The binder covers a largely helical patch on a CBS domain-containing protein from Myxococcota. Two neighbouring phenylalanines and several smaller nonpolar side chains form a greasy surface, bordered by arginines and acidic residues. All structures and binding outcomes here are predictions, with no measurements behind them.

Target sequence: MTLSPHTIGSDQKLTLAHKMMREYHLRHLPVLRAGELVGVLSERDLFFLESVAGVDVDIDAVSEAMTADVYTAHPEDYVRDVARVMSLRRYGCAVVMEDSRLLGIFTATDALRYLAEALV

Starting minibinder sequence: GLSIRVSRDGDALVVDIQRKAGPTLRFVYDADARTFERVGGASRVEVPAAEFLRRIRRALEVFPEEVDPETFSQFRELARLLAR

Co-folded model of the target and the binder:
């Protein structure tokens, strides 16, 4: 649902991820390497790594926390099908892609918003 | 899900922790220092064994829906091995 999302590089530092999530009120960041989607970094991923392992956010990279199993969707996919996969596979988001171009991100919150509006 | 695997590499106690499809976090126990050190990270972070157990216990409480069935038994075994 969010078009032209903020992204982060896999080799960038965790401190940048924290700054972006706070500044832009984000819970997920698509992760790129050489312009290609290689993962998603979530607020829960950061919390897990930092609470269990401890980190130096100025040294440790996004790739150490990110999830490489990325659920991707096409802009023409039906929302109900995307939401179903997200529910069954427990994905917090779907990265919307078209021909290797990252168009946006669709979150579980977005899915709930669509359902709420459809039920009016 | 959230899994814990306790193993040995020679005499060294090793703990692998993985959440869902994220990276496996590997920790090696230093019995002389009584600390765990994460292997493979850019930074060098050592954690006292007692604090490590507390952090794992907290993670199990925060992510209860993700915890694999075997993880609790692995955590108990780890706690038993470290009790001294």
């Amino acid at each position: 649902m969010t078009l032209s999302p903020h992204t982060i590089g896999s080799d960038q530092k965790l401190t940048l991820a924290h700054k972006m999530m706070r500044e832009y009120h984000l819970r997920h960041l698509p992760v790129l390497r050489a312009g290609e989607l290689v993962g998603v970094l979530s607020e829960r991923d950061l919390f897990f790594l930092e609470s269990v392992a401890g980190v130096d956010v100025d040294i440790d990279a996004v790739s150490e926390a990110m999830t490489a199993d990325v659920y991707t969707a096409h802009p023409e996919d039906y929302v109900r099908d995307v939401a179903r996969v997200m529910s069954l596979r427990r994905y917090g988001c779907a990265v919307v892609m078209e021909d290797s171009r990252l168009l946006g991100i669709f979150t579980a919150t977005d899915a709930l918003r669509y359902l709420a509006e459809a039920l009016v | 899900g959230l899994s814990i695997r306790v193993s040995r590499d020679g005499d060294a106690l090793v703990v692998d922790i993985q959440r869902k499809a994220g990276p496996t976090l590997r920790f090696v126990y230093d019995a002389d220092a009584r600390t765990f050190e994460r292997v493979g990270g850019a930074s060098r972070v050592e954690v006292p064994a007692a604090e490590f157990l507390r952090r794992i216990r907290r993670a199990l409480e925060v992510f209860p829906e993700e915890v694999d069935p075997e993880t609790f038994s692995q955590f108990r075994e780890l706690a038993r091995l470290l009790a001294r």

Each variant is made from the baseline, the best design so far, and compared with it. Swaps are always in the binder, and target residues are marked as such.

Phe72Val, in the second helix, is predicted to bind better. Neither side chain has a steady contact with the target, so the interface offers no direct explanation. The smaller residue may change how the binder's own fold settles. Val72 enters the baseline.

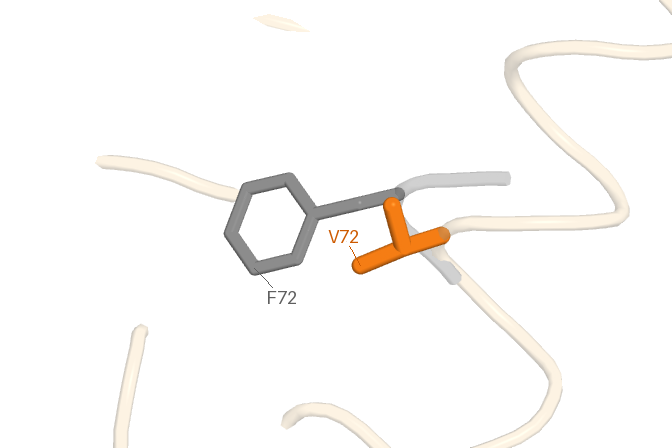
Phe72Val, with the old side chain gray and the new one orange; target residues, blue in these close-ups, are too distant to appear here. The close-ups each come from a single predicted structure, whose polar contacts are dashed; the text follows the consensus of the predictions, so the two can differ.

Glu65Asp leaves the modelled interaction about as strong as before. This loop residue gives up a salt bridge with target Arg44 for a salt bridge and a backbone hydrogen bond with target Arg90. The shorter acid seems to trade one arginine for another at little cost, and the baseline keeps Glu65.

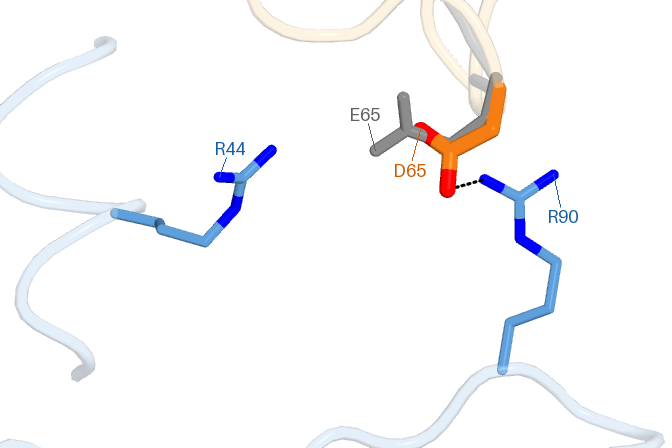
Glu65Asp with target Arg44 and Arg90.

With Gly1Ser, at the amino terminus, the modelled interaction gets weaker. Neither residue holds a contact with the target. Packing shifts elsewhere, with binder Pro23 moving from target Glu64 to Ala65, but this does not clearly account for the loss. The swap is set aside.

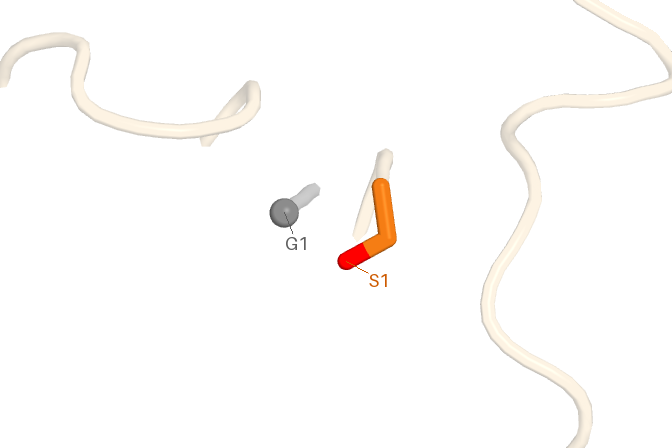
Gly1Ser, with no target residue near enough to show.

Ile17Arg and Phe27Arg together are predicted to bind far worse, and the variant has no reliable placement on the target. In the baseline, these residues of the second and third strands rest against target Phe48 and Ala53, respectively. Long, charged side chains probably suit this nonpolar surface poorly, though the two effects cannot be separated. Neither swap is kept.

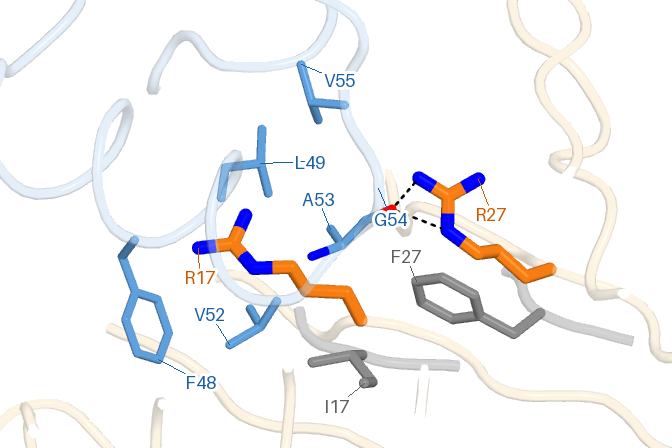
Ile17Arg and Phe27Arg near target Phe48, Leu49, Val52 and Ala53.

Pairing Leu2His with Leu25Phe makes the modelled interaction much weaker, leaving the bound arrangement uncertain. Both leucines project from strands onto target Phe48, and binder Leu25 also meets target Leu49. Histidine may be too polar for this cluster, phenylalanine too bulky, or both. The leucines stay.

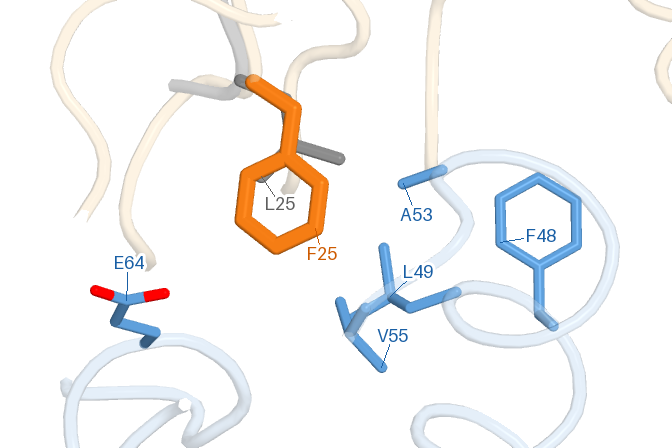
Leu25Phe among target Phe48, Leu49, Ala53, Val55 and Glu64.

The Phe52Thr variant, altered in the first helix, is predicted to bind worse. Neither residue steadily engages the target. Elsewhere, some packing is gained, but binder Glu66 loses its salt bridge with target Arg44. A small polar residue might support the helix less well than a large hydrophobic one. The baseline is unchanged.

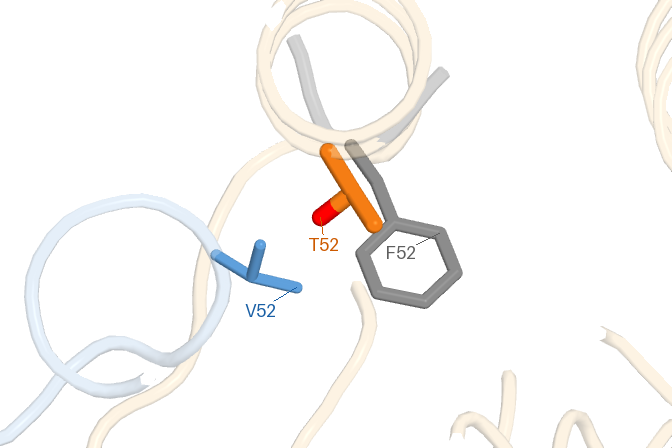
Phe52Thr beside target Val52.

After Arg38Ser, in the fourth strand, the modelled interaction gets far weaker, and no dependable complex emerges. The arginine forms a salt bridge with target Glu64, for which serine has neither the charge nor the reach. As the only swap here, it suggests that this charge pair helps anchor the binder. Arg38 is retained.

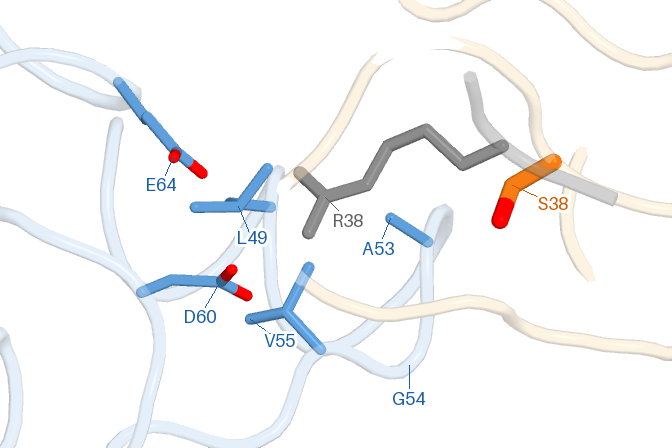
Arg38Ser with nearby target residues, including Val55, Asp60 and Glu64.

Pro23Ala is predicted to bind about as well as the baseline. The loop proline lies against target Glu64, whereas alanine only grazes target Glu64 and Met66. That packing appears to contribute little, but with nothing gained, proline stays.

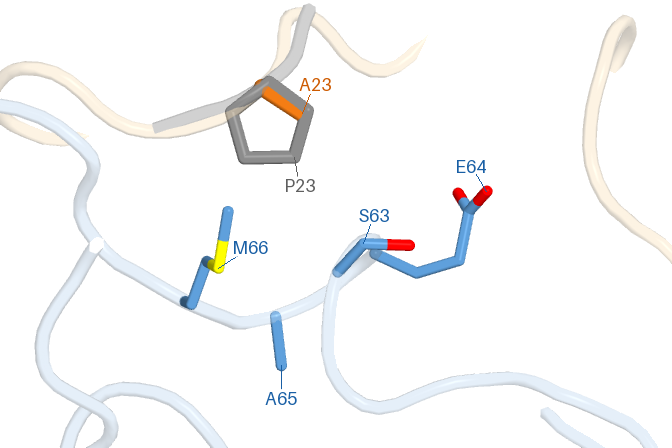
Pro23Ala alongside target Ser63, Glu64, Ala65 and Met66.

A variant carrying Leu25Val and Glu66Leu is predicted to bind much worse, and its position on the target is unresolved. Valine shortens the strand side chain that reaches target Phe48 and Leu49, while leucine removes the loop charge that pairs with target Arg44. Either loss could be responsible, and both swaps are dropped.

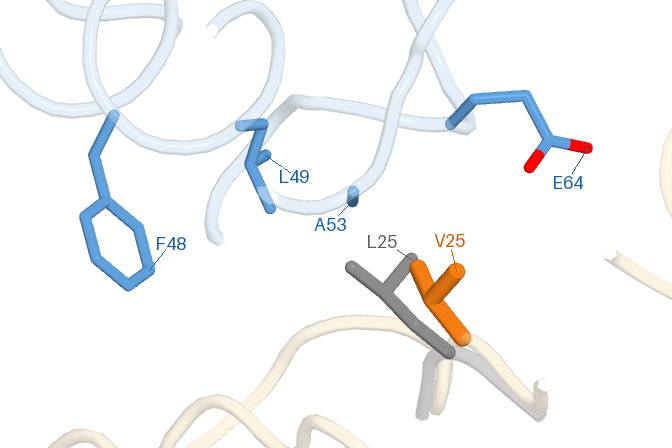
Leu25Val with target Phe48, Leu49, Ala53 and Glu64.

Ala21Tyr plus Phe63Ile, both in loops, weakens the modelled interaction. Tyrosine keeps alanine's contact with target Asp69, adds target Arg89 and Tyr91, and hydrogen bonds to that arginine's backbone. Binder Phe63, however, sits against target Arg44, Phe47 and Phe48, whereas isoleucine merely brushes the arginine. Binder Val62 also loses target Phe47. The lost aromatic packing plausibly outweighs the tyrosine's new contacts, although neither swap is tested alone. The pair is discarded.

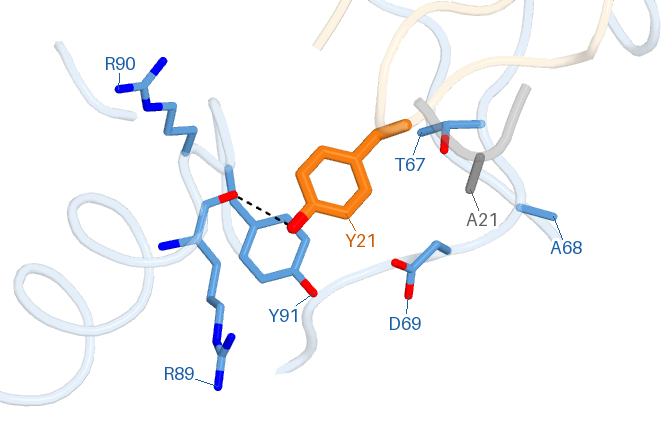
Ala21Tyr near target Asp69, Arg89, Arg90 and Tyr91.

Combining Ala21Val with Val62Ala gives a variant predicted to bind worse. Loop position 21 leaves target Asp69 and only skims target Asp45 and Arg90. In the first helix, Ala62 still meets target Phe47, but with less nonpolar surface to offer. The salt bridge from binder Glu66 to target Arg44 also disappears, so several small losses may add up. The baseline stands.

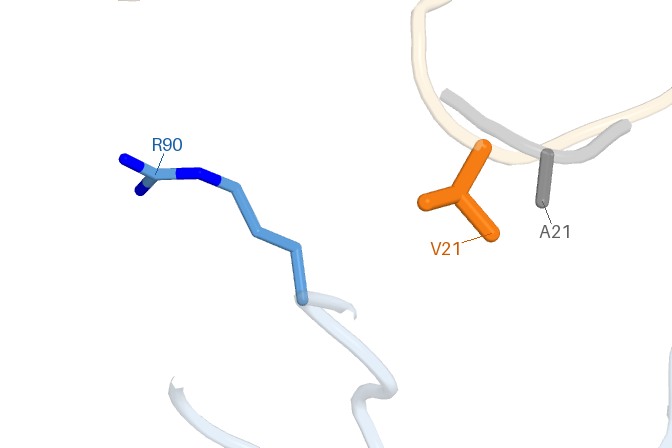
Ala21Val near target Arg90, with the old binder superimposed on the new pose.

With Thr24Val and Glu65Asp, the modelled interaction gets stronger. Loop position 24 has no steady target partner before or after, and position 65 exchanges its salt bridge with target Arg44 for a glancing contact with target Arg90. These contacts do not explain the gain. Since Glu65Asp alone is neutral on the same baseline, Val24 probably contributes, by itself or together with the aspartate. Both swaps are carried forward.

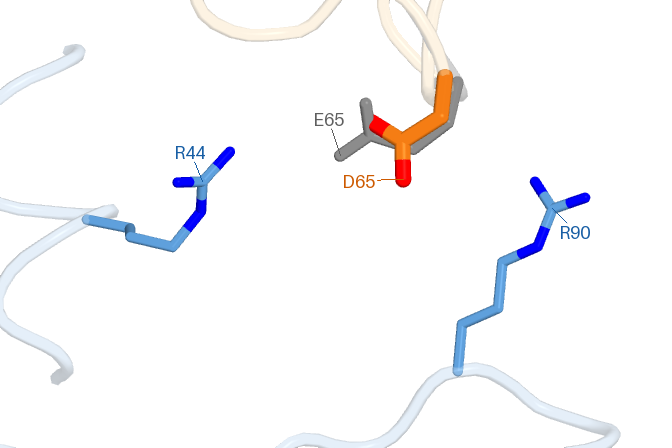
Glu65Asp in the paired variant, with target Arg44 and Arg90.

Ala42His makes little difference to predicted binding. Histidine preserves this loop's packing against target Ile59 and its backbone hydrogen bond to target Asp60, and adds a hydrogen bond to target Glu64. Competition from water may leave the extra bond worth little. Alanine remains in the baseline.

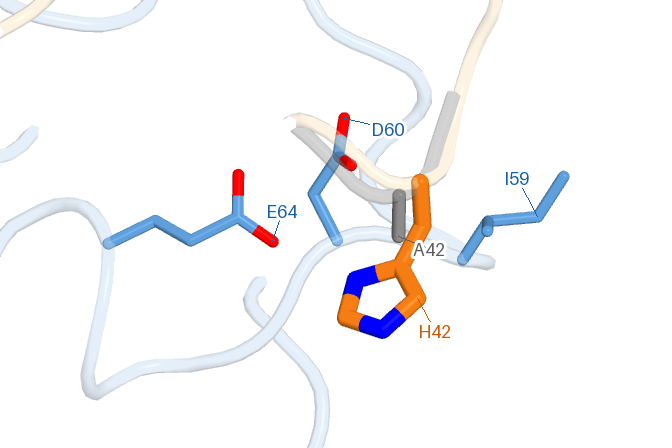
Ala42His beside target Ile59, Asp60 and Glu64.

Gly1Ser together with Phe52Leu is predicted to bind better. Position 1 still has no steady contact, and leucine, like phenylalanine, only lightly touches target Val52. The gains appear elsewhere: binder Pro23 reaches target Ala65, binder Leu25 reaches target Val52, and binder Arg38 adds a salt bridge with target Asp60. Leucine, more hydrophobic than threonine and smaller than phenylalanine, may support the helix while letting the binder settle closer. Gly1Ser alone is unfavourable on an earlier baseline, but Phe52Leu is not isolated, so the credit belongs to the pair. Both join the baseline.

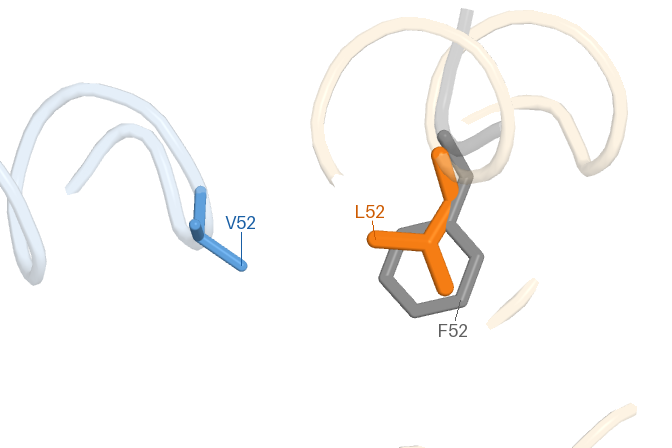
Phe52Leu next to target Val52.

Under Ala42Gly, the modelled interaction holds roughly steady. Glycine loses alanine's packing against target Ile59 and Asp60 but keeps the backbone hydrogen bonds to target Asp60 and Glu64. As with histidine, the result suggests that the main chain does most of the work here. The swap is not adopted.

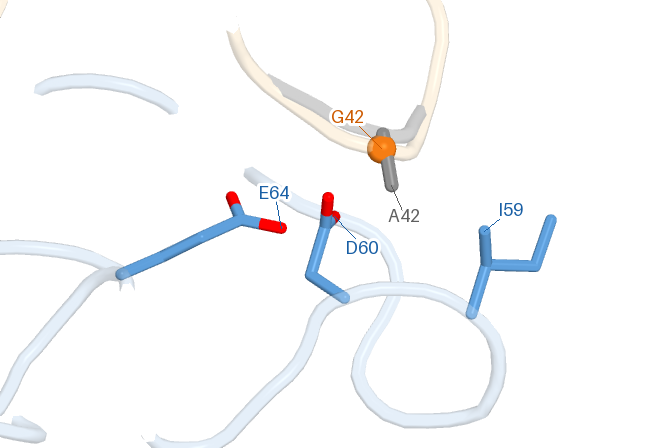
Ala42Gly with target Ile59, Asp60 and Glu64.

Arg19Lys with Arg55Phe is predicted to bind far worse, yielding no trustworthy bound structure. Binder Arg19, in the second strand, forms a salt bridge with target Asp45 and lies against target Phe48 and Arg44, despite the latter's like charge. Binder Arg55, in the first helix, touches target Val52 and hydrogen bonds to its backbone. Lysine keeps the charge but lacks the flat guanidinium group, and a phenyl ring cannot supply that hydrogen bond. Either change could matter, and both arginines stay.

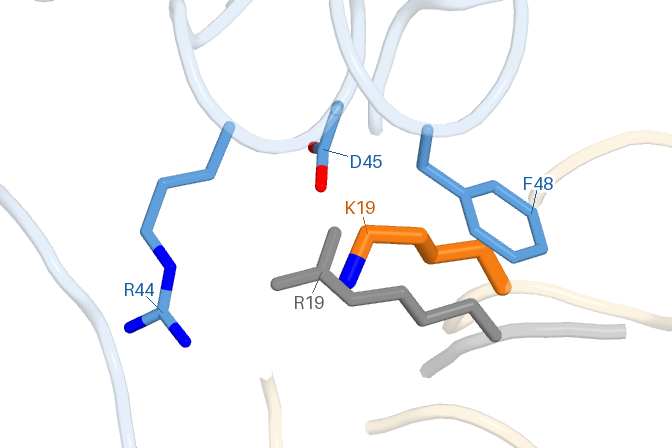
Arg19Lys among target Arg44, Asp45 and Phe48.

When Leu2Ile accompanies Ala42Glu, the modelled interaction gets weaker. Isoleucine still meets target Phe48. Glutamate keeps the loop's backbone hydrogen bonds and loses its packing, but glycine does the same without penalty. Binder Arg38 loses target Asp60 and binder Ser43 loses packing with target Asp56, while binder Asp65 and Glu66 gain salt bridges with target Arg44. Repulsion between the new acid and target Asp60 and Glu64 is one possible cause, and isoleucine's different branching is another. Neither swap is retained.

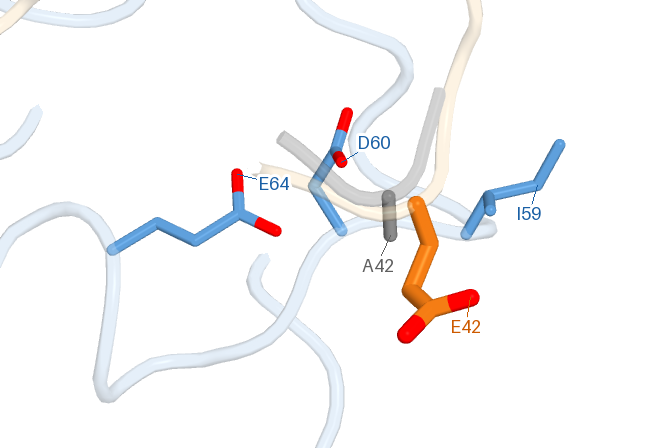
Ala42Glu near target Ile59, Asp60 and Glu64.

Pro23Ile and Phe63Trp leave the modelled interaction much weaker. Isoleucine keeps proline's contacts with target Glu64 and Ala65, while tryptophan stays on target Phe47 and Phe48 but loses target Arg44. Binder Arg55 gains a hydrogen bond to the backbone of target Ala53. However, binder Ala21 loses its backbone bond to target Ala68, and target Asp60 loses both its salt bridge with binder Arg38 and its packing with binder Ala42. A larger ring or a less constrained loop may shift the whole binder. The baseline does not change.

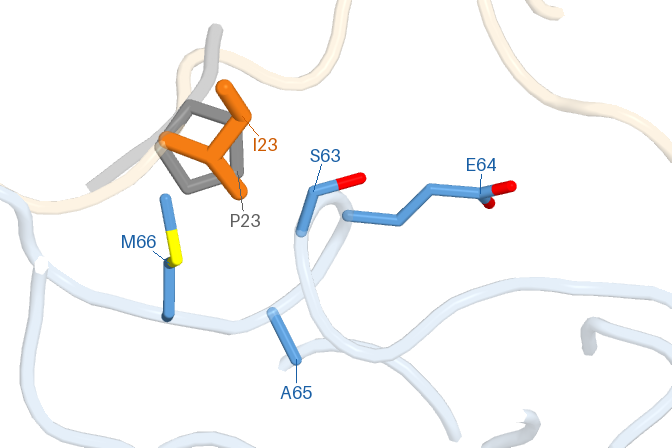
Pro23Ile beside target Ser63, Glu64, Ala65 and Met66.

The best design overall carries Gly1Ser, Thr24Val, Phe52Leu, Glu65Asp and Phe72Val. It is predicted to bind far better than the starting design, with a confidently modelled interface.

Final sequence: SLSIRVSRDGDALVVDIQRKAGPVLRFVYDADARTFERVGGASRVEVPAAELLRRIRRALEVFPDEVDPETVSQFRELARLLAR

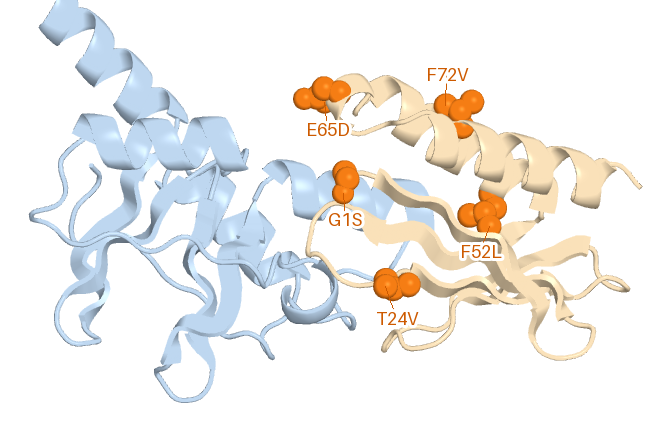
The final complex, with the target pale blue, the binder pale orange and side chains that differ from the start as orange spheres.

For this target, the predictions favour a closely fitted nonpolar cover over its Phe47, Phe48, Leu49, Val52 and Ala53. The binder supplies this through aliphatic Leu2, Ile17, Leu25, Ala59 and Val62 and aromatic Phe27 and Phe63. Around that patch they favour binder arginines: Arg38 for target Asp60 and Glu64, Arg19 for target Asp45, and Arg55 for the backbone of target Val52. Among all these positions, only Arg38 is tested alone, so the case for the others rests on contacts and paired swaps. The binder loop at Ala42 and Ser43 adds hydrogen bonds to target Asp60, and position 42 accepts alanine, glycine or histidine.

The predictions argue against removing the charge at binder position 38 or putting a small polar residue at 52. More tentatively, they disfavour charged or polar groups on the greasy patch, resized side chains at 25 and 63, and an acid at 42. They favour keeping the central contacts intact and adjusting residues at or beyond the interface's edge, with medium-sized hydrophobic side chains at binder positions 24, 52 and 72.